The target, a FeoA family protein from Desulfovibrionaceae: MLLRRTLAGVASGETTFVVAVDAGFKARTRLESMGIIPGIEVDVLNNGSGPMIVSVGEGRIIVERGVAEKVLVA

The starting binder, a nanobody: QVQLQESGGGLVQAGGSLRLSCAVSGITISIYNMYWYRQAPGKQRELVAIISRKGKTYYADSAKGRFTISRDNTKNTVYLQMDNLKPEDTAVYYCNAMNKRGSYWGQGTQVTVSS

Backbone model:
Amino acid sequence: MLLRRTLAGVASGETTFVVAVDAGFKARTRLESMGIIPGIEVDVLNNGSGPMIVSVGEGRIIVERGVAEKVLVA
Amino acid sequence: QVQLQESGGGLVQAGGSLRLSCAVSGITISIYNMYWYRQAPGKQRELVAIISRKGKTYYADSAKGRFTISRDNTKNTVYLQMDNLKPEDTAVYYCNAMNKRGSYWGQGTQVTVSS
Repeated sequence: MLLRRTLAGVASGETTFVVAVDAGFKARTRLESMGIIPGIEVDVLNNGSGPMIVSVGEGRIIVERGVAEKVLVA
Repeated sequence: QVQLQESGGGLVQAGGSLRLSCAVSGITISIYNMYWYRQAPGKQRELVAIISRKGKTYYADSAKGRFTISRDNTKNTVYLQMDNLKPEDTAVYYCNAMNKRGSYWGQGTQVTVSS
């Protein structure tokens, strides 16, 4: 049985790795353009009630919670 | 000059074991996340395992329970222990080092699992 952990469930201050992006073509293409691809390290800077703030590479990006739920993580 | 050199591949019968090594020179792996990927002919390269610079591990579902990634920062080397091998594991296995600033790849080592 697969455990499905998404980026949306990663607490503030945690570091994780993208395993897969389980999203439709448009959403996946947007995530990939921002550097969210399998293997990439993601630092979650803020995961409160609103959109997530994450660090990918040397950049910081805002990820809507609905989109974050489609990003599978380690 | 950064080099990642995989070794330990070869031909093995199903059910057997292999230990892959990735010897790294030109960088110190202690500040890199280390990865194993594999690619079978005609298929996309797929992630097999991750070990972070802090020692956290992740495995693809196909590898979980059978493969173990480890690192030895003093030898600047990363390993993939592969047990209970199956014909479906046949692929070229690649070592990868990545951090926020850059990524380096090895040339790959062939693993062939016969039935």

The site lay mostly on target strands, with nonpolar Phe17, Val19, Ile40 and Ala74, acidic Glu41 and Asp43, and an accessible backbone at Gly39. Target loops added Pro38, Gly57 and Glu58. All structures and binding outcomes here were computed, and none was measured. Numbering runs sequentially along each chain, and residues belong to the binder unless marked as the target's.

At the start, Asn33, Tyr35, Ile50 and Ser52 surrounded target Phe17, while Tyr58 covered target Val19 and Ala74. Arg53 and Lys100 formed salt bridges with target Glu41 and Asp43, respectively.

The thing to know about the first mutant, Arg53 to Glu with Tyr58 to Phe and Arg101 to Lys, was that it weakened predicted binding. No reliable pose emerged. Reversing the charge that had paired with target Glu41 was a plausible cause, though the substitutions could not be separated.

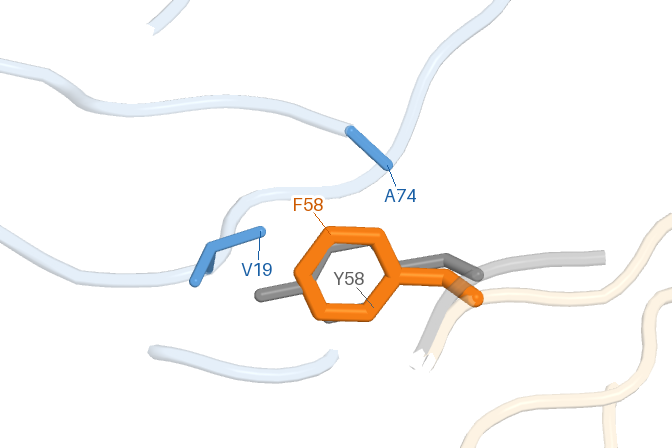
Tyr58 to Phe near target Val19 and Ala74, with the old side chain gray, the new one orange and target residues blue. The close-ups each come from a single predicted structure, whose polar contacts are dashed; the discussion ignores those that don't recur across predictions.

Asn33 to Ser was flagged for a predicted loss of affinity. Asn33 had rested against target Phe17 and hydrogen-bonded to target Glu41. The mutant could not be placed with confidence, but serine may have been too short to do both jobs.

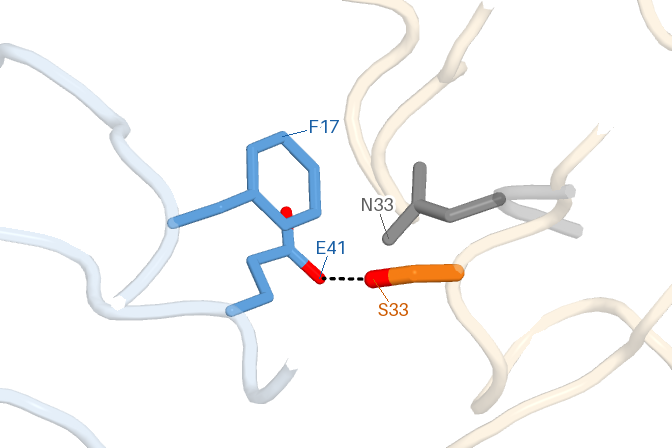
Asn33 to Ser, with target Phe17 and Glu41.

Benchmarked against the starting design, the mutant combining Ser52 to Asp, Tyr58 to Arg and Lys100 to Pro ranked far lower for predicted binding. Its pose was uncertain. Charges had replaced side chains lying on nonpolar surface, and proline could not keep the salt bridge to target Asp43, so any of them might have hurt.

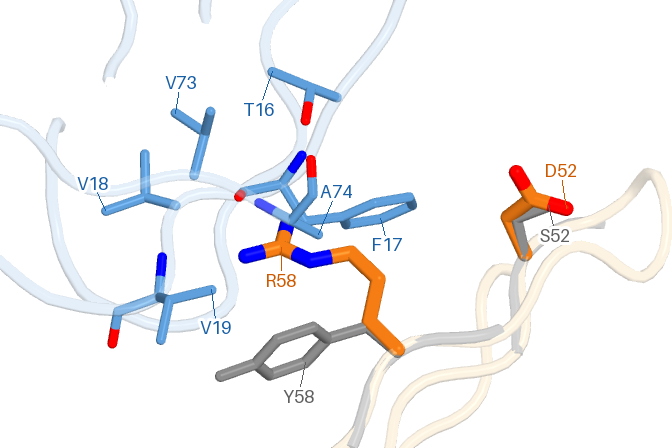
Tyr58 to Arg and Ser52 to Asp, laid onto the earlier pose near target Phe17, Val19 and Ala74.

What Ile50 to Phe did to predicted binding was improve it. Both side chains touched target Phe17, but an aromatic ring probably fitted that ring better. Lys56 also gained a hydrogen bond to the backbone of target Ala74. This became the best design so far.

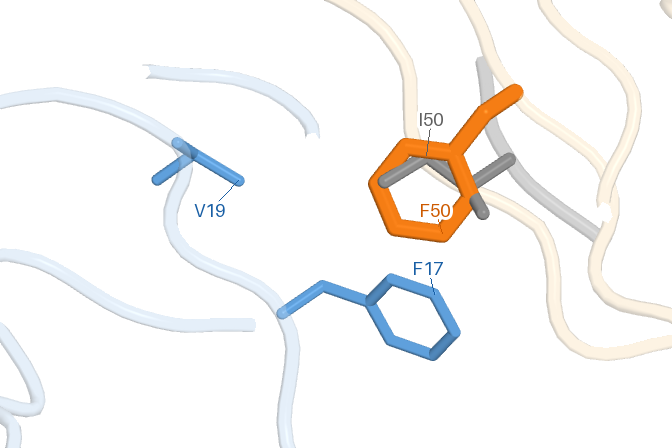
Ile50 to Phe, with target Phe17 and Val19.

The verdict on Tyr58 to Arg alone was greatly reduced predicted binding. Tyrosine had lain across target Val19 and Ala74, and the mutant gave no dependable pose. A flexible, charged chain seemed a poor cover for that nonpolar patch.

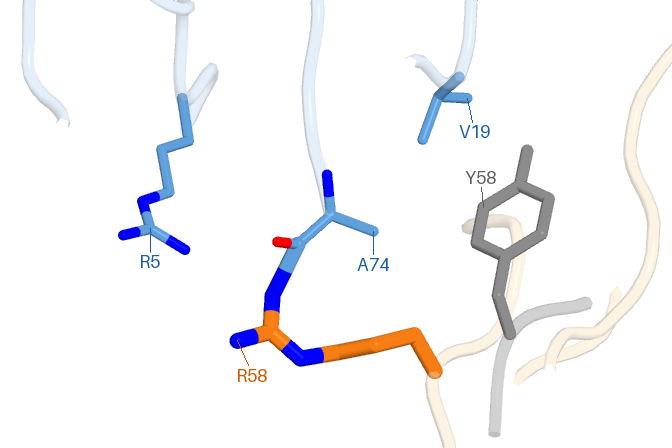
Tyr58 to Arg, with target Arg5, Val19 and Ala74.

The thing to know about Tyr58 to Trp was that it left the modelled interaction about as strong as before. Tryptophan covered the same target residues, Val19 and Ala74, suggesting that either broad ring would serve. The best design so far kept tyrosine.

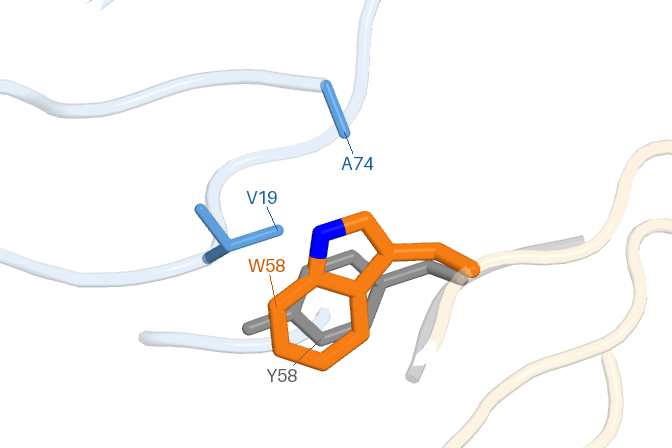
Tyr58 to Trp, with target Val19 and Ala74.

Asn33 to Tyr was flagged for a large drop in expected affinity. No trustworthy pose was found. The space where asparagine met target Phe17 and Glu41 may have been too tight for a ring, even one carrying a hydroxyl.

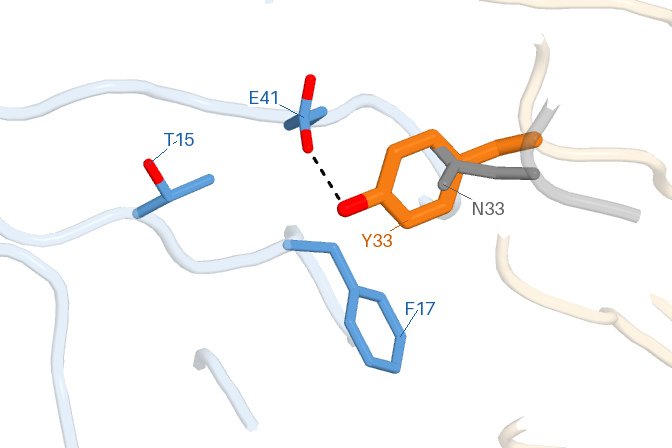
Asn33 to Tyr, with target Thr15, Phe17 and Glu41.

Benchmarked against the best design so far, Tyr35 to Arg with Arg53 to Lys and Tyr58 to Phe ranked far lower for computed binding. These substitutions put at risk a backbone hydrogen bond to target Gly39, the salt bridge to target Glu41 and the packing over target Val19. Without a clear pose, none could be singled out.

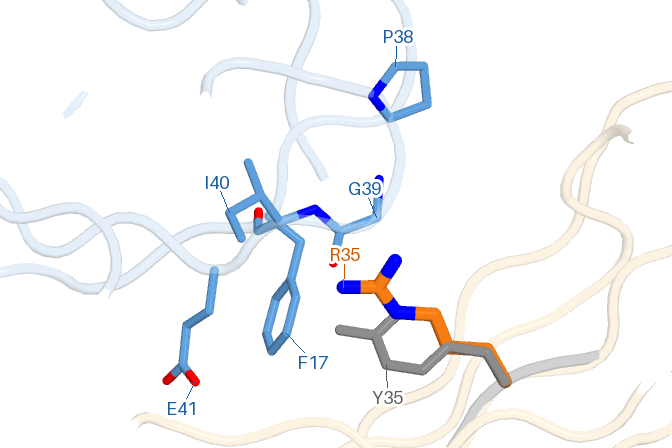
Tyr35 to Arg, laid onto the earlier pose near target Phe17, Pro38 and Gly39.

What Tyr58 to Glu did to predicted binding was reduce it sharply. The binder's placement became uncertain. Both charges had now fared badly where tryptophan was tolerated, suggesting that target Val19 and Ala74 needed a hydrophobic partner.

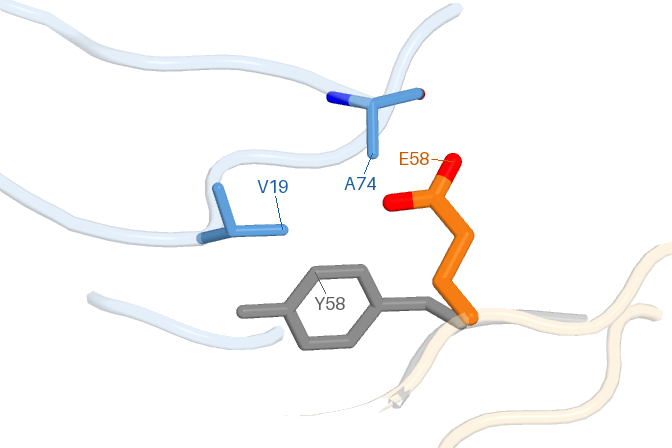
Tyr58 to Glu, laid onto the earlier pose near target Val19 and Ala74.

The verdict on Asn33 to Phe, Tyr35 to Val and Phe50 to Trp together was much weaker predicted binding. No convincing complex formed. Two enlarged side chains may have crowded target Phe17, and valine lacked a hydroxyl to offer the backbone of target Gly39.

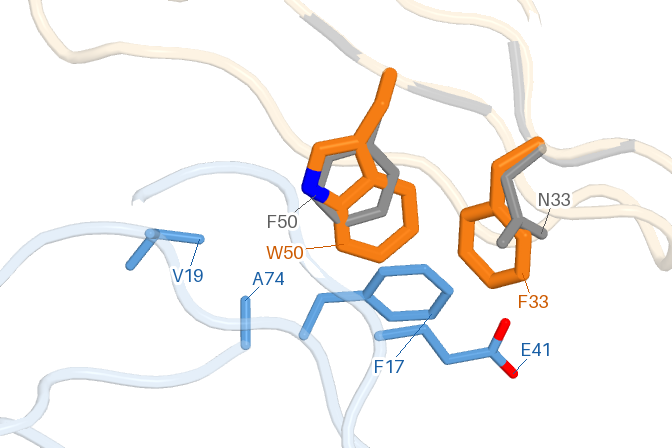
Asn33 to Phe and Phe50 to Trp, laid onto the earlier pose near target Phe17, Val19 and Glu41.

The thing to know about Lys56 to Asp was that it greatly weakened the modelled interaction. Lys56 had sat near the like charge of target Arg5, but it also hydrogen-bonded to the backbone of target Ala74. The new pose was unresolved; losing that bond may have outweighed any relief from repulsion.

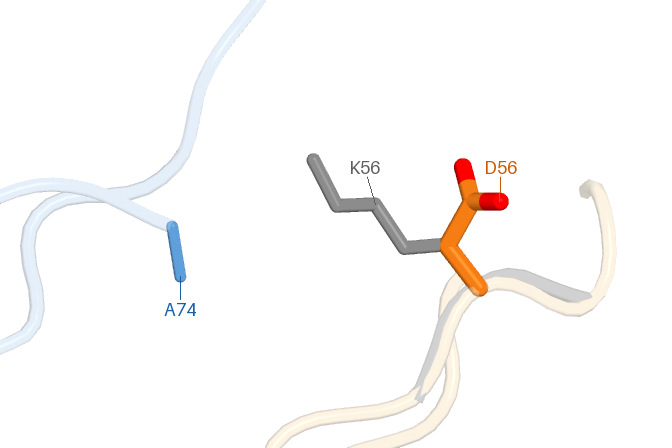
Lys56 to Asp, laid onto the earlier pose near target Ala74.

Lys56 to Gly was flagged for a large predicted affinity loss. Again there was no reliable pose. Since glycine introduced no negative charge, the likelier explanation for both results was loss of the lysine's reach to target Ala74.

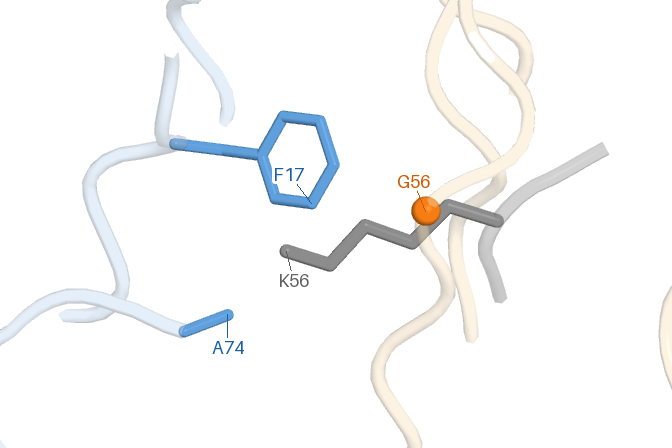
Lys56 to Gly, with target Phe17 and Ala74.

Set against the best design so far, Thr57 to Ile with Tyr58 to Trp and Met98 to Arg ranked higher for predicted binding. Met98 had only grazed target Ile40, whereas Arg98 hydrogen-bonded to the backbone of target Gly39. Trp58 stayed on target Val19 and Ala74, and position 57 made no lasting contact in either form. Elsewhere, Leu47 settled against target Pro38, Lys56 met target Phe17, and Arg101 formed a salt bridge with target Glu58. Trp58 alone had been neutral, which pointed toward the other substitutions or their combination. All three were carried forward.

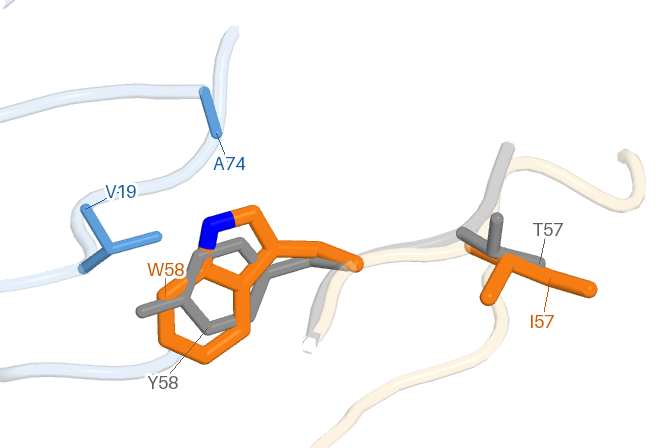
Tyr58 to Trp and Thr57 to Ile, with target Val19 and Ala74.

What Phe50 to Leu, Trp58 to Leu and Arg98 to Phe did to computed binding was reduce it greatly. The mutant had no settled pose. Leucines offered less surface to target Phe17 and Val19, and the phenylalanine side chain could not hydrogen-bond to target Gly39, so each may have contributed.

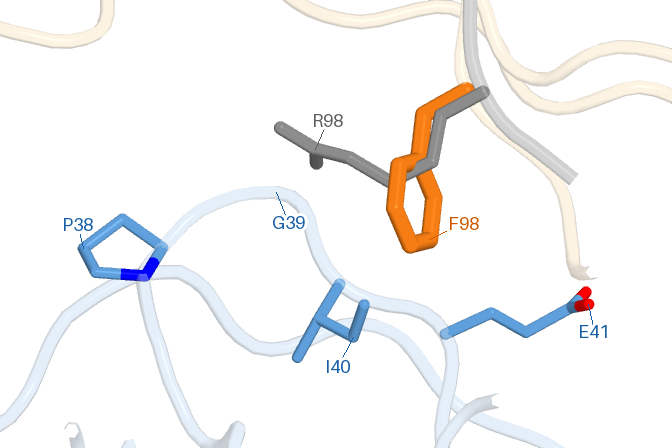
Arg98 to Phe, with target Pro38, Gly39, Ile40 and Glu41.

The verdict on Asn33 to Arg was far poorer predicted binding. Arginine could in principle have paired with target Glu41, but no credible pose appeared. As with tyrosine, its bulk probably did not fit where asparagine had sat beside target Phe17.

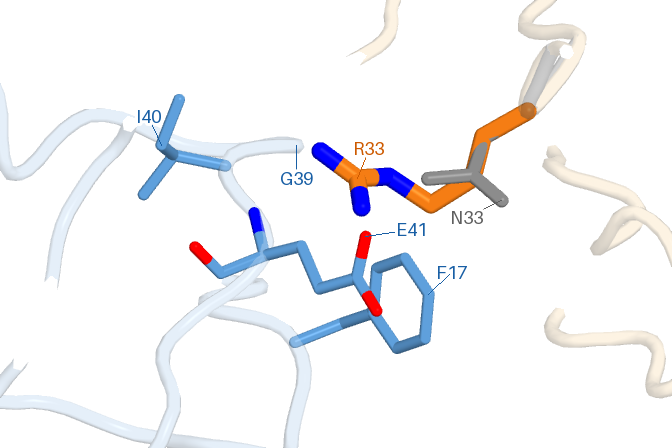
Asn33 to Arg, laid onto the earlier pose near target Phe17 and Glu41.

The thing to know about Gly102 to Arg was that it strengthened the predicted interaction. Neither residue held a steady contact with the target, so direct contacts did not explain the gain. Neighboring Arg101 now packed against target Glu58, perhaps because replacing a flexible glycine steadied CDR3. Arg102 joined the best design so far.

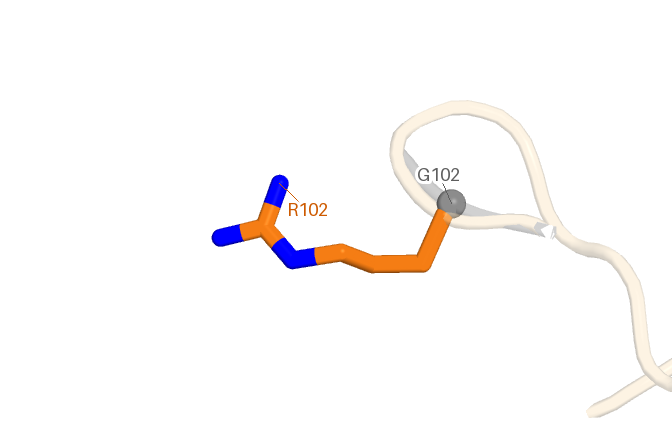
Gly102 to Arg, with no target residue close enough to draw.

Tyr35 to Ile with Phe50 to Trp and Arg53 to Ile was flagged for lower expected affinity. Ile35 still touched target Gly39 but lost the hydrogen bond, and Ile53 gave up the salt bridge to target Glu41. Trp50 reached target Phe17 and Glu41, while Asn33 and Ser52 came away from that phenylalanine. Leu47 shifted from target Pro38 to target Phe17 and Val19, and Tyr37 took its place. The added packing apparently did not repay the losses.

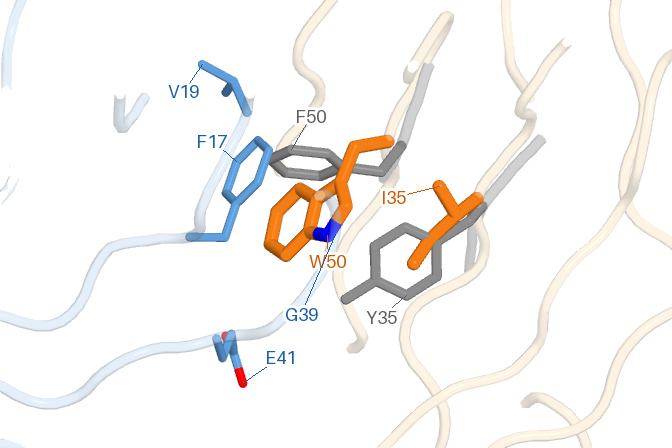
Phe50 to Trp and Tyr35 to Ile, with target Phe17, Val19, Gly39 and Glu41.

Benchmarked against the best design so far, Phe50 to Ile with Arg53 to Lys and Arg102 to Ser ranked lower for predicted binding. Ile50 still met target Phe17 and Ser102 made no steady contact, but Lys53 failed to hold target Glu41 despite keeping the charge. Lys56 lost target Phe17 and Ala74, Tyr35 gained target Phe17, and Leu47 traded target Pro38 for target Val19. Undoing two earlier gains may have mattered as much as the lost salt bridge.

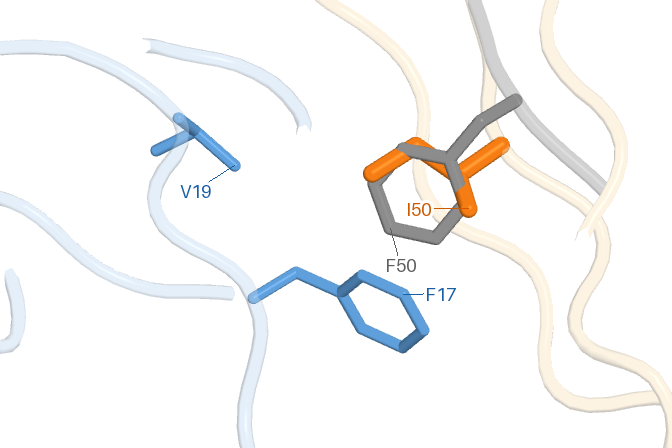
Phe50 to Ile, with target Phe17 and Val19.

What Asn33 to Leu did to modelled binding was reduce it severely. No firm pose was obtained. Leucine is close to asparagine in size but has no polar group for target Glu41, suggesting that hydrogen bonding mattered here as well as fit.

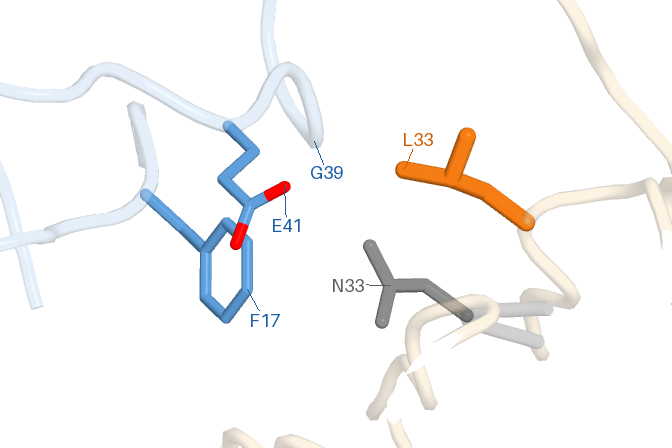
Asn33 to Leu, with target Phe17, Gly39 and Glu41.

The best design overall carried Ile50 to Phe, Thr57 to Ile, Tyr58 to Trp, Met98 to Arg and Gly102 to Arg. It ranked far above the start for predicted binding, with a confidently modelled interface.

Its sequence: QVQLQESGGGLVQAGGSLRLSCAVSGITISIYNMYWYRQAPGKQRELVAFISRKGKIWYADSAKGRFTISRDNTKNTVYLQMDNLKPEDTAVYYCNARNKRRSYWGQGTQVTVSS

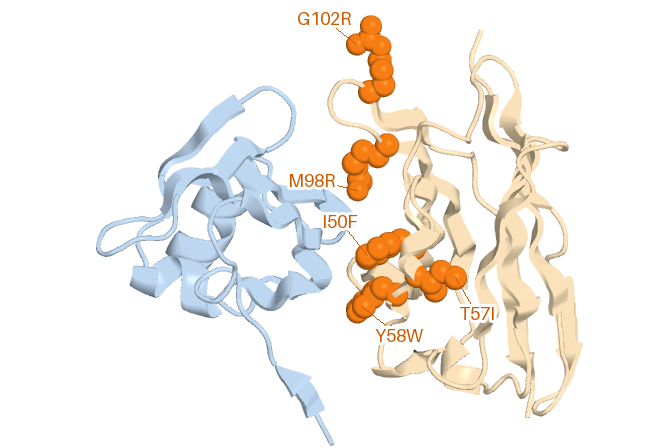
The final complex, with the target pale blue, the binder pale orange and side chains that differ from the start as orange spheres.

The predictions favored aromatic cover for the target's nonpolar patch: Phe50 against target Phe17, and Trp or Tyr at 58 over target Val19 and Ala74. They favored a compact amide, Asn33, between target Phe17 and Glu41, where every replacement tried did worse. Around that core, the preferred design had long hydrogen-bond donors reaching the backbone: Tyr35 and Arg98 to target Gly39, Tyr37 to target Pro38, and Lys56 to target Ala74. Arg53, Lys100 and Arg101 paired with target Glu41, Asp43 and Glu58, though none was tested alone, and Arg102 appeared to help indirectly. The predictions disfavored charge at 58, bulk or lost polarity at 33, removal of Lys56, and combinations that traded polar contacts for extra packing.